The target is a DUF1659 domain-containing protein from *Caldicellulosiruptor owensensis*.

Target sequence: MPAKPLTGSLQLKLENGTTSTGRIRFKTLSYDIKPNAQDVDVYQVGQAIASLQSKPLYTIIRSNNFELLY

Starting antibody Fv, with the heavy chain (HC) and light chain (LC) each numbered sequentially: VH: DVQLVESGGGLVQPGGSRKLSCSASGFNFRVQIMHWVRQAPEKGLEWVAYIIGLTDTAYYADTVKGRFTISRDDPKNTLFLQMTSLRSEDTAMYYCVRADLNLYGRLSMFWGQGTTLTVSS VL: DIVMTQATSSVPVTPGESVSISCRSSKSLLNAYGQNFLYWFLQRPGQSPQLLIYRASNRASGVPDRFSGSGSGTAFTLTISRLEAEDVGVYYCMQYTIDSVTFGAGTKLELK

In silico complex, binder last:
Amino acid sequence: MPAKPLTGSLQLKLENGTTSTGRIRFKTLSYDIKPNAQDVDVYQVGQAIASLQSKPLYTIIRSNNFELLY
Amino acid sequence: DVQLVESGGGLVQPGGSRKLSCSASGFNFRVQIMHWVRQAPEKGLEWVAYIIGLTDTAYYADTVKGRFTISRDDPKNTLFLQMTSLRSEDTAMYYCVRADLNLYGRLSMFWGQGTTLTVSS
Amino acid sequence: DIVMTQATSSVPVTPGESVSISCRSSKSLLNAYGQNFLYWFLQRPGQSPQLLIYRASNRASGVPDRFSGSGSGTAFTLTISRLEAEDVGVYYCMQYTIDSVTFGAGTKLELK
């Protein structure tokens, strides 16, 4: 049975200082994204959002969701 | 070949409602940050709202919060501004604007020709 | 919202002069990378606004080098050297961040 794509998420991890041991702290922003969006388009949106932030972009993460149909 | 064409303006009574449309072409609309910006006659520019592509997350100027809703129909390449509880100070030319911003800080903007809303009794 | 203040509403000008236009923000526009979220636009009579300067000091594509931007944090200046007649119009400063976009009230340059 084919899987039905559902609303996914786009997450931006922004650098938010360091711990006393030198590890990077993160602030994560999360946005719902439409199903079936192409990775290149999602990345472009992530970069645009990041360019409006005061904190440095560390990485962009996409999560996909699927309903299993039976 | 970017084109932005606004429509739906006209005369509306105070307290009324109106929905503006912007037809977009020549680019990948669904990924773009899209804005509404207005300019009252003989006055300066005022940002109204913007909406982030693929997410439909929206932000509004304080002067319109609770009264205006920005939205988009990506399959139809159309941006909307639903306006309610209109006041005389909402009288303006309304522009549809595409904004491109990259991580290197470069901004490119494309403006439509505008559509005029007049709020008068 | 961040308030953008352009104290001068109108400046009479003569071609060949140098002119400076000031803009202040109610909050620092400086980010962690040392960039200022400050933009300058020119709106000529009957036309849509044209981007002149992005990130406080960078000229947009096709903008002549007689236009320059300076300043940081809360105070910014647009300078036009050797002004030409075509430079008349209204100049706006703008801030653009994730939460909001705000324009100054504008400074009109007009020929004497």

All structures and effects described here are predictions from a structural model, and none has been measured.

## Mutant 1: LC F37M/I98W

With LC F37M/I98W, predicted affinity decreases. LC Ile98 rests against target Leu52 and shares a backbone hydrogen bond with it, while tryptophan keeps only the packing. LC Phe37 grazes target Ser51, Leu52 and Gln53, and methionine reaches just the first two. LC Asn31 and Arg55 also lose contacts, suggesting that this stretch of the target fits less snugly.

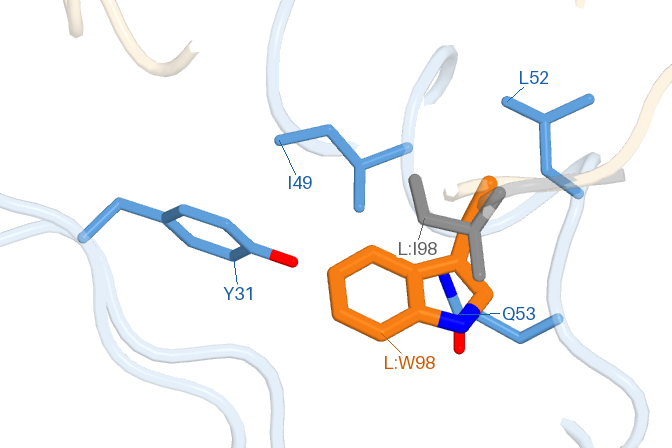
LC I98W near target Tyr31, Ile49, Leu52 and Gln53, with the old side chain gray, the new one orange and the target residues blue. Dashes in these pictures mark polar contacts in a single prediction; the text counts only contacts that most of the models share.

## Mutant 2: HC L54Q/T55S

HC L54Q/T55S is predicted to bind far worse than the starting design. HC Leu54 lies against target Ala37, Asp41, Val42 and Val45, and HC Thr55 against target Tyr31. The mutant cannot be placed reliably, but a polar glutamine plausibly suits that mostly hydrophobic patch poorly, and serine has less surface to offer the tyrosine.

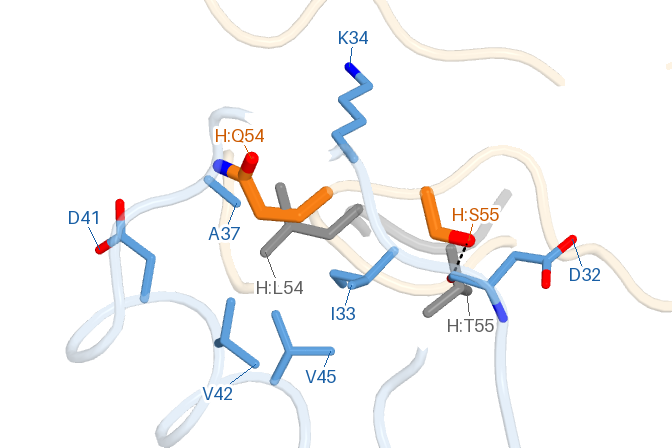
HC L54Q/T55S with target residues including Lys34, Ala37, Val42 and Val45.

## Mutant 3: HC I52L/T57S/Y59D

HC I52L/T57S/Y59D ranks lower. In the starting design, HC Ile52 meets target Ile49, HC Thr57 meets target Tyr31, and HC Tyr59 brushes the same ring. Removing nonpolar surface around that ring may be costly, though the mutant's pose is too uncertain to tell.

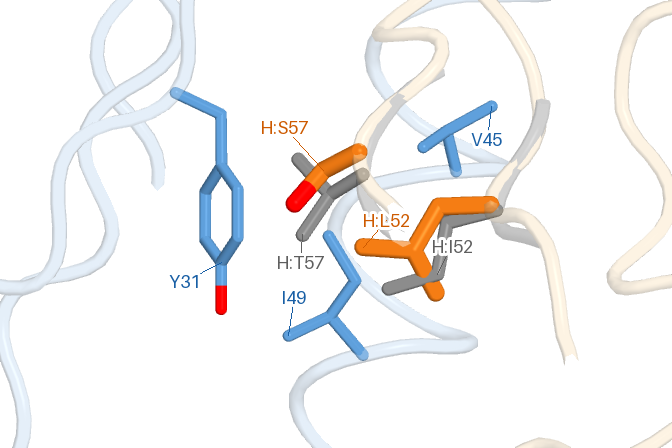
HC I52L/T57S with target Tyr31, Val45 and Ile49.

## Mutant 4: HC L54Y/L103Y, LC Y96E

Combining HC L54Y/L103Y with LC Y96E gives a large predicted loss. Three packing sites change at once: HC Leu54 on its hydrophobic patch, HC Leu103 on target Gln47 and Ala50, and LC Tyr96 on target Leu52. No dependable pose emerges. The bulkier rings could be responsible, as could a charge placed beside the target's leucine.

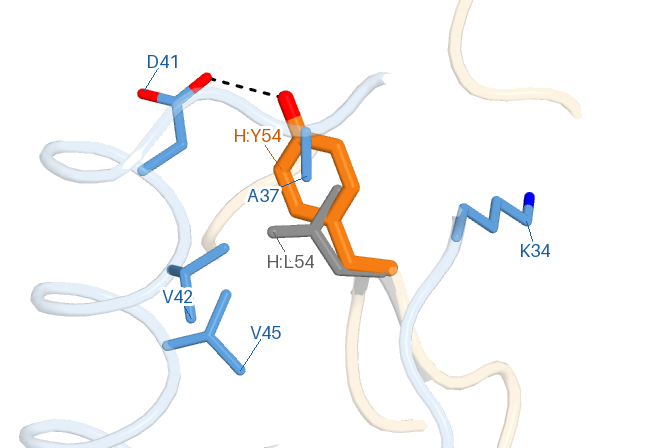
HC L54Y with target Lys34, Ala37, Asp41, Val42 and Val45.

## Mutant 5: HC G53T/N102F, LC I98Y

HC G53T/N102F with LC I98Y is predicted to impair binding severely. HC Gly53 and Asn102 only skim target Val45 and Ser51, respectively, whereas LC Ile98 holds target Leu52. The new contacts are uncertain. An aromatic ring at LC position 98 again accompanies a loss, hinting at limited room, but the other changes cloud that reading.

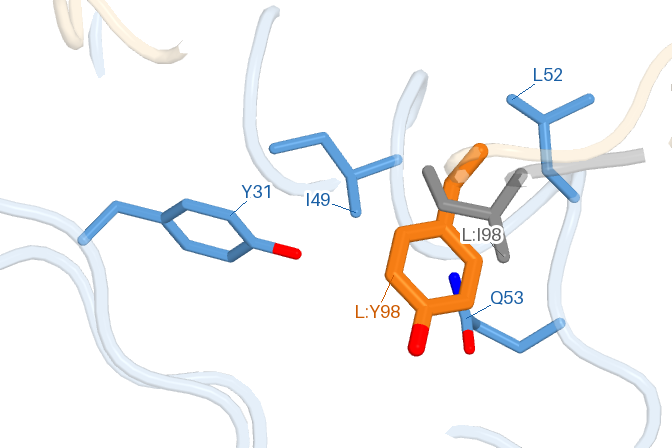
LC I98Y with target Tyr31, Ile49, Leu52 and Gln53.

## Mutant 6: HC L103G, LC F37Y

Pairing HC L103G with LC F37Y decreases predicted affinity. LC Tyr37 gains a hydrogen bond to the backbone of target Gln53, but LC Arg55 loses its bond to target Ser51. Glycine also gives up the packing of HC Leu103 against target Gln47 and Ala50. The new bond apparently does not make up for these losses.

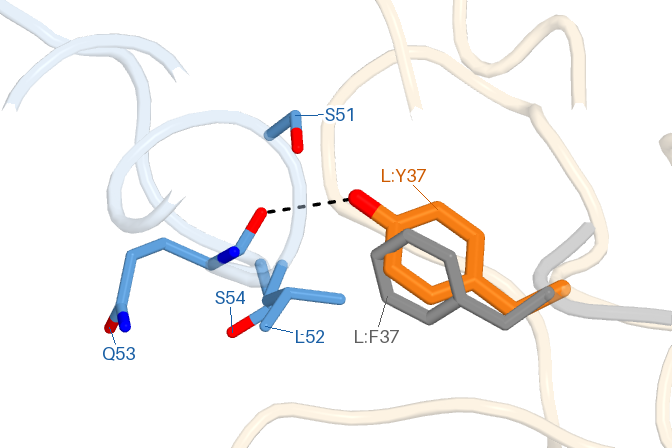
LC F37Y beside target Ser51 through Ser54.

## Mutant 7: HC L54K, LC T97S

HC L54K with LC T97S ranks far lower, so the starting design remains the current lead. LC Thr97 has only a glancing contact with target Leu52, which makes HC Lys54 the likelier culprit: it would bring a charge to target Val42 and Val45. There is no trustworthy pose to confirm this.

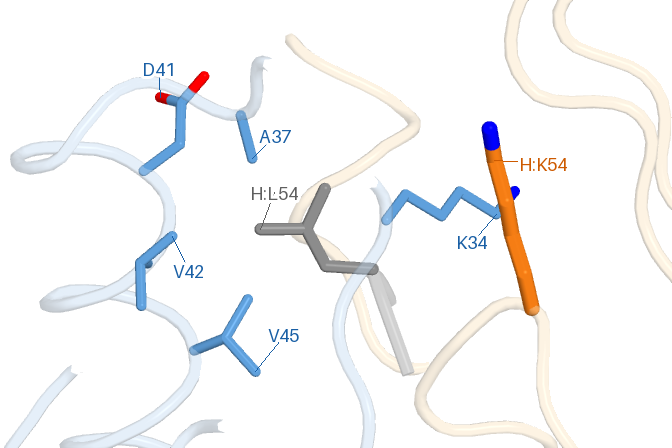
HC L54K, laid onto the earlier design's pose, with target Lys34, Ala37, Asp41, Val42 and Val45.

## Mutant 8: HC R30S/D100E

With HC R30S/D100E, predicted affinity increases, and this mutant becomes the current lead. Serine drops the salt bridge from HC Arg30 to target Asp41. HC Glu100 just reaches target Gln44, where the shorter aspartate had no lasting contact. Elsewhere, LC Ile98 gains packing against target Gln53, and HC Asp56 loses its salt bridge to target Lys34. These contacts do not readily explain the gain, but both bridges appear dispensable.

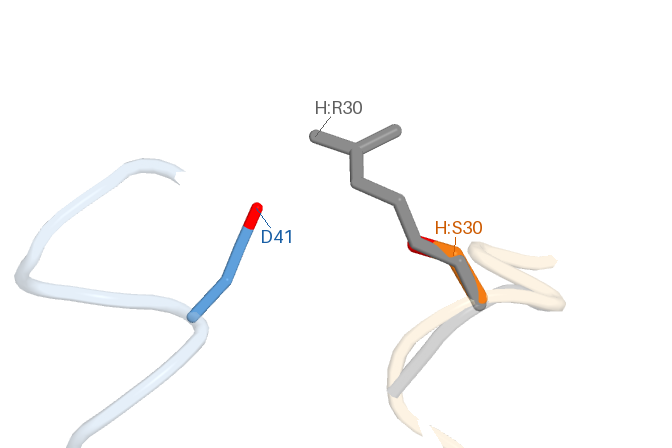
HC R30S with target Asp41.

## Mutant 9: HC E100H, LC F37H

HC E100H with LC F37H is predicted to bind worse than the current lead. HC His100 grazes target Gln44 much as glutamate does. In the lead, LC Phe37 sits against target Leu52 and Gln53, whereas histidine only brushes Ser51 and Gln53. Either the looser packing or the lost negative charge could matter.

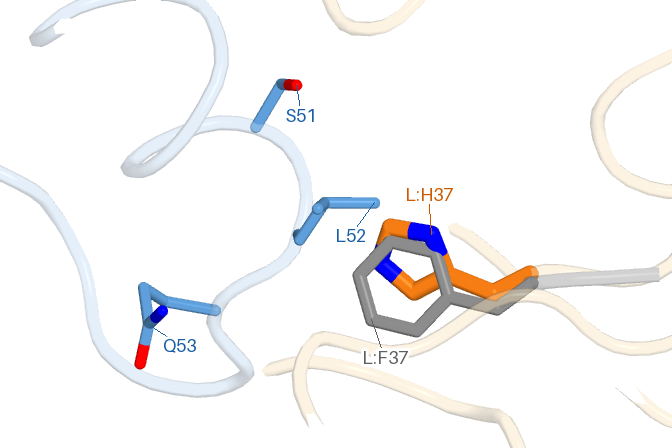
LC F37H with target Ser51, Leu52 and Gln53.

## Mutant 10: HC Q32Y/E100D, LC F37H

HC Q32Y/E100D with LC F37H leaves predicted affinity about the same, and the current lead stays. HC position 32 still skims target Gln44, HC Asp100 falls out of contact, and LC His37 again gives up phenylalanine's packing. Gains elsewhere may compensate: HC Leu101 forms a backbone hydrogen bond to target Ser51, and HC Leu103 settles against target Ala50 and Ser51.

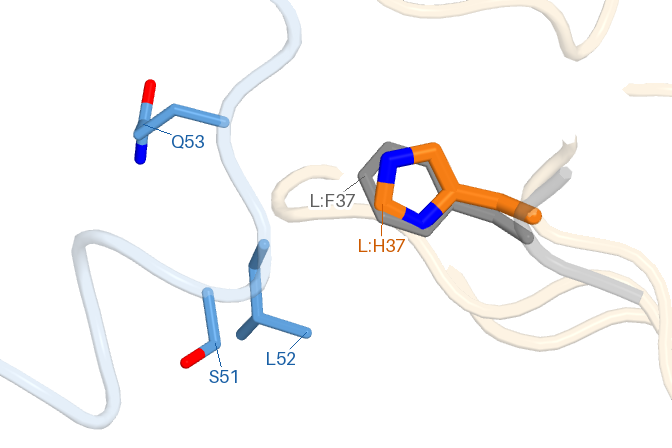
LC F37H beside target Ser51, Leu52 and Gln53.

## Mutant 11: HC T57V, LC N31R/F37H

HC T57V with LC N31R/F37H is predicted to improve binding, and all three changes carry forward. HC Val57 keeps threonine's contact with target Tyr31 while trading a hydroxyl for a methyl, which may suit the ring better. LC Arg31 preserves the packing against target Ser54.

This time, LC His37 replaces phenylalanine's packing with a hydrogen bond to the backbone of target Ser51. HC Asn102 also bonds to that serine, and HC Leu103 reaches target Leu57, although LC Ala32 loses its backbone bond to target Ser54. LC F37H has now accompanied a loss, a tie and a gain, so it cannot take the credit alone.

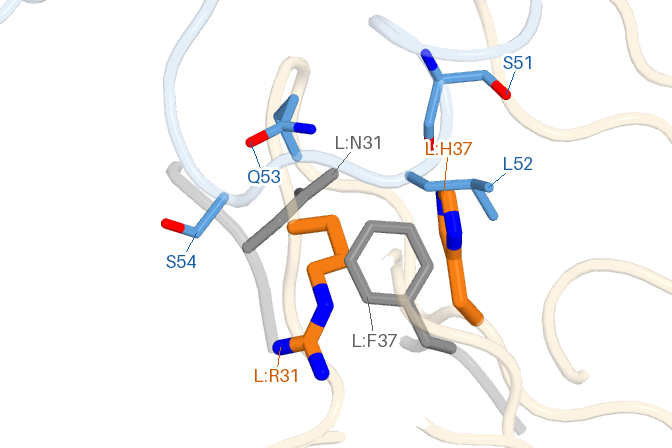
LC N31R/F37H with target Ser51 through Ser54.

## Mutant 12: HC I52L/T55I, LC R31Q

HC I52L/T55I plus LC R31Q brings a predicted loss. HC Leu52 still meets target Ile49, and HC Ile55 adds target Ile33 and Val45 to the existing Tyr31 contact. LC Gln31 and Ala32 gain hydrogen bonds to target Ser54, while HC Leu54 loses its backbone bond to target Lys34. With so much gained, the contacts offer no clear explanation.

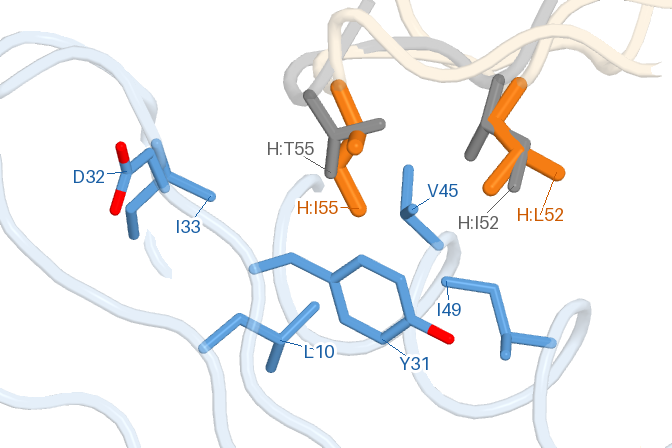
HC I52L/T55I with target residues including Tyr31, Ile33, Val45 and Ile49.

## Mutant 13: HC I33L, LC Y96M

HC I33L with LC Y96M ranks lower. Both positions keep their partners: HC Leu33 lightly touches target Ala48 and Leu52, and LC Met96 lies against that same leucine. HC Asn102 loses its bond to target Ser51 as LC Ala32 regains one to target Ser54. The cause is unclear, though flexible methionine may support the target's leucine less well than a flat ring.

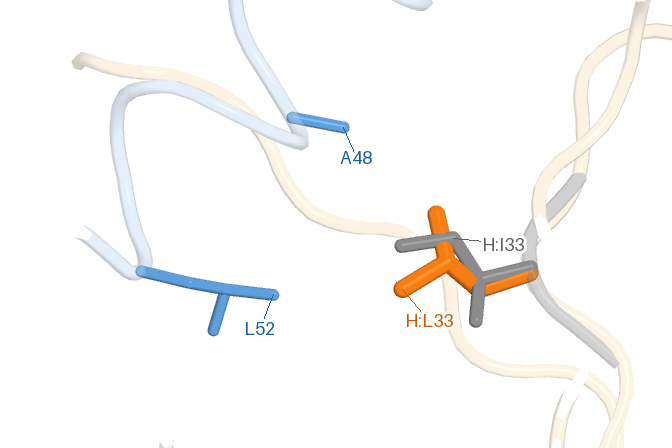
HC I33L with target Ala48 and Leu52.

## Mutant 14: HC I33Y, LC I98L

With HC I33Y and LC I98L, predicted affinity decreases sharply. HC Tyr33 turns a light touch into packing against target Ala48 and a hydrogen bond to the backbone of target Ile49. LC Leu98 stays on target Leu52. However, HC Asn28 loses its bond to target Asp41, and HC Val31 comes off target Val45. The larger tyrosine may be making its contacts at its neighbors' expense.

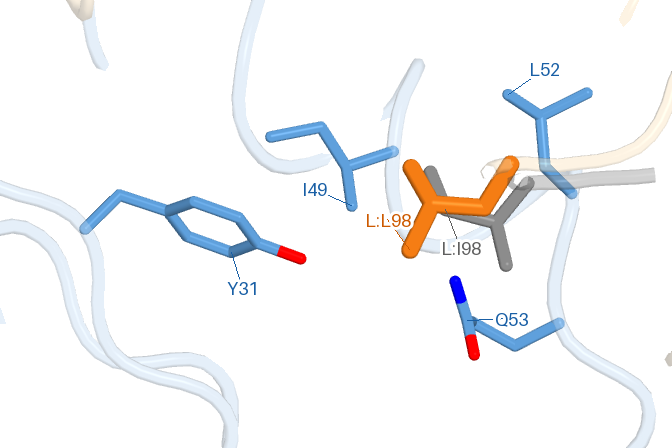
LC I98L with target Tyr31, Ile49, Leu52 and Gln53.

## Mutant 15: HC G53I/R106M

HC G53I/R106M yields a predicted gain and becomes the current lead. Neither new side chain holds a lasting contact with the target, and of the old residues only HC Gly53 grazed it, at Val45. Next door, HC Leu54 picks up target Ile33 while giving up Ala37, Asp41 and the backbone bond to Lys34. The benefit may therefore be indirect, perhaps through loop shape or removal of the arginine's charge.

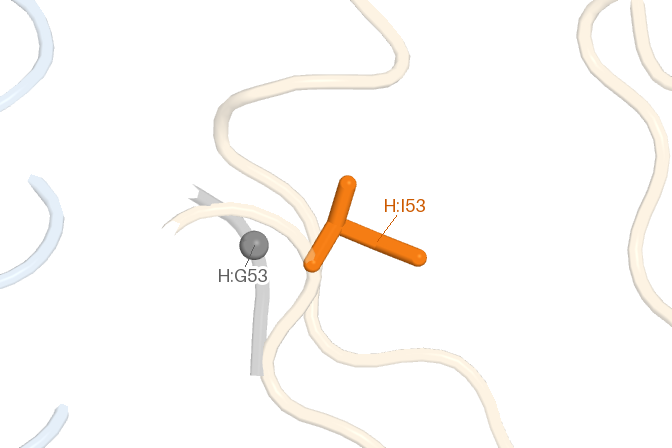
HC G53I, with no target residue close enough to be drawn.

## Mutant 16: HC L54I/L101V

HC L54I/L101V is predicted to bind far worse. HC Ile54 keeps target Val42 and Val45 but trades Ile33 for Ala37 and Asp41. The shorter HC Val101 retains target Ala48 and loses Leu52. HC Arg72 also ends up near target Lys34, bringing two positive charges together. Both lost packing and repulsion could contribute, even though the changes look conservative.

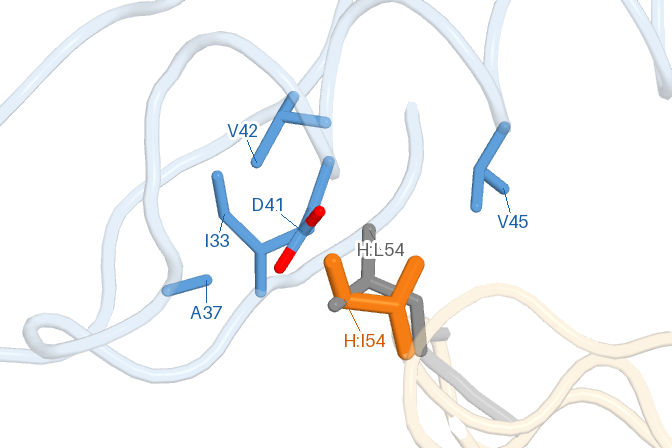
HC L54I with target Ile33, Ala37, Asp41, Val42 and Val45.

## The final design

Mutant 15 is the best design overall, carrying HC R30S/G53I/T57V/D100E/R106M and LC N31R/F37H. It ranks far higher than the starting design, and its interface is predicted with confidence.

Final sequence: VH: DVQLVESGGGLVQPGGSRKLSCSASGFNFSVQIMHWVRQAPEKGLEWVAYIIILTDVAYYADTVKGRFTISRDDPKNTLFLQMTSLRSEDTAMYYCVRAELNLYGMLSMFWGQGTTLTVSS VL: DIVMTQATSSVPVTPGESVSISCRSSKSLLRAYGQNHLYWFLQRPGQSPQLLIYRASNRASGVPDRFSGSGSGTAFTLTISRLEAEDVGVYYCMQYTIDSVTFGAGTKLELK

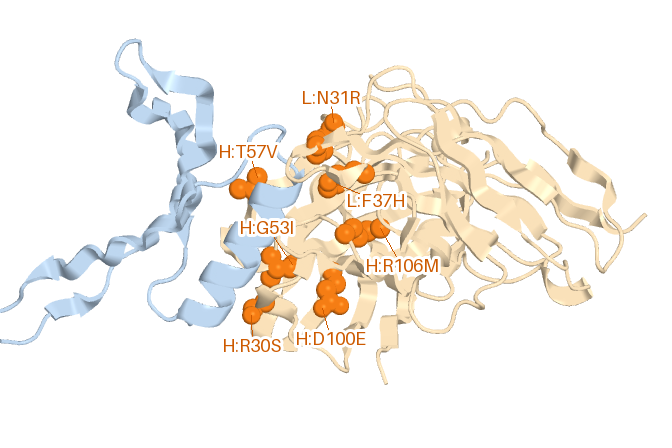
The final complex, with the target pale blue, the binder pale orange and the side chains that differ from the start as orange spheres.

## What this target wants

The predictions favor close hydrophobic packing along the target's helix and neighboring strand. HC Val31, Ile52 and Leu54 cover a surface that includes target Ile33, Val42, Val45 and Ile49, while the small, branched HC Thr55 and Val57 meet target Tyr31. HC Leu101, LC Tyr96 and LC Ile98 surround target Leu52, and HC Leu103 spans target Gln47 and Leu57.

Polar contacts complete the modelled interface. HC Asn28 bonds to target Asp41, HC Asp74 pairs with target Lys34, and HC Asn102 makes a backbone bond to target Ser51. LC Tyr33 rests on target Pro56 and bonds to the backbone of target Leu57.

The clearest preference is for leucine at HC position 54, since every replacement comes with a large predicted loss, though always alongside other changes. With the same caveat, the predictions favor isoleucine at HC positions 33 and 52 and LC position 98, and tyrosine at LC position 96. They disfavor shortening HC Leu101 or Leu103 and placing charges against the hydrophobic patches. Extra hydrogen bonds and salt bridges are unreliable guides here: the designs that rank higher keep the central packing residues and vary those around them.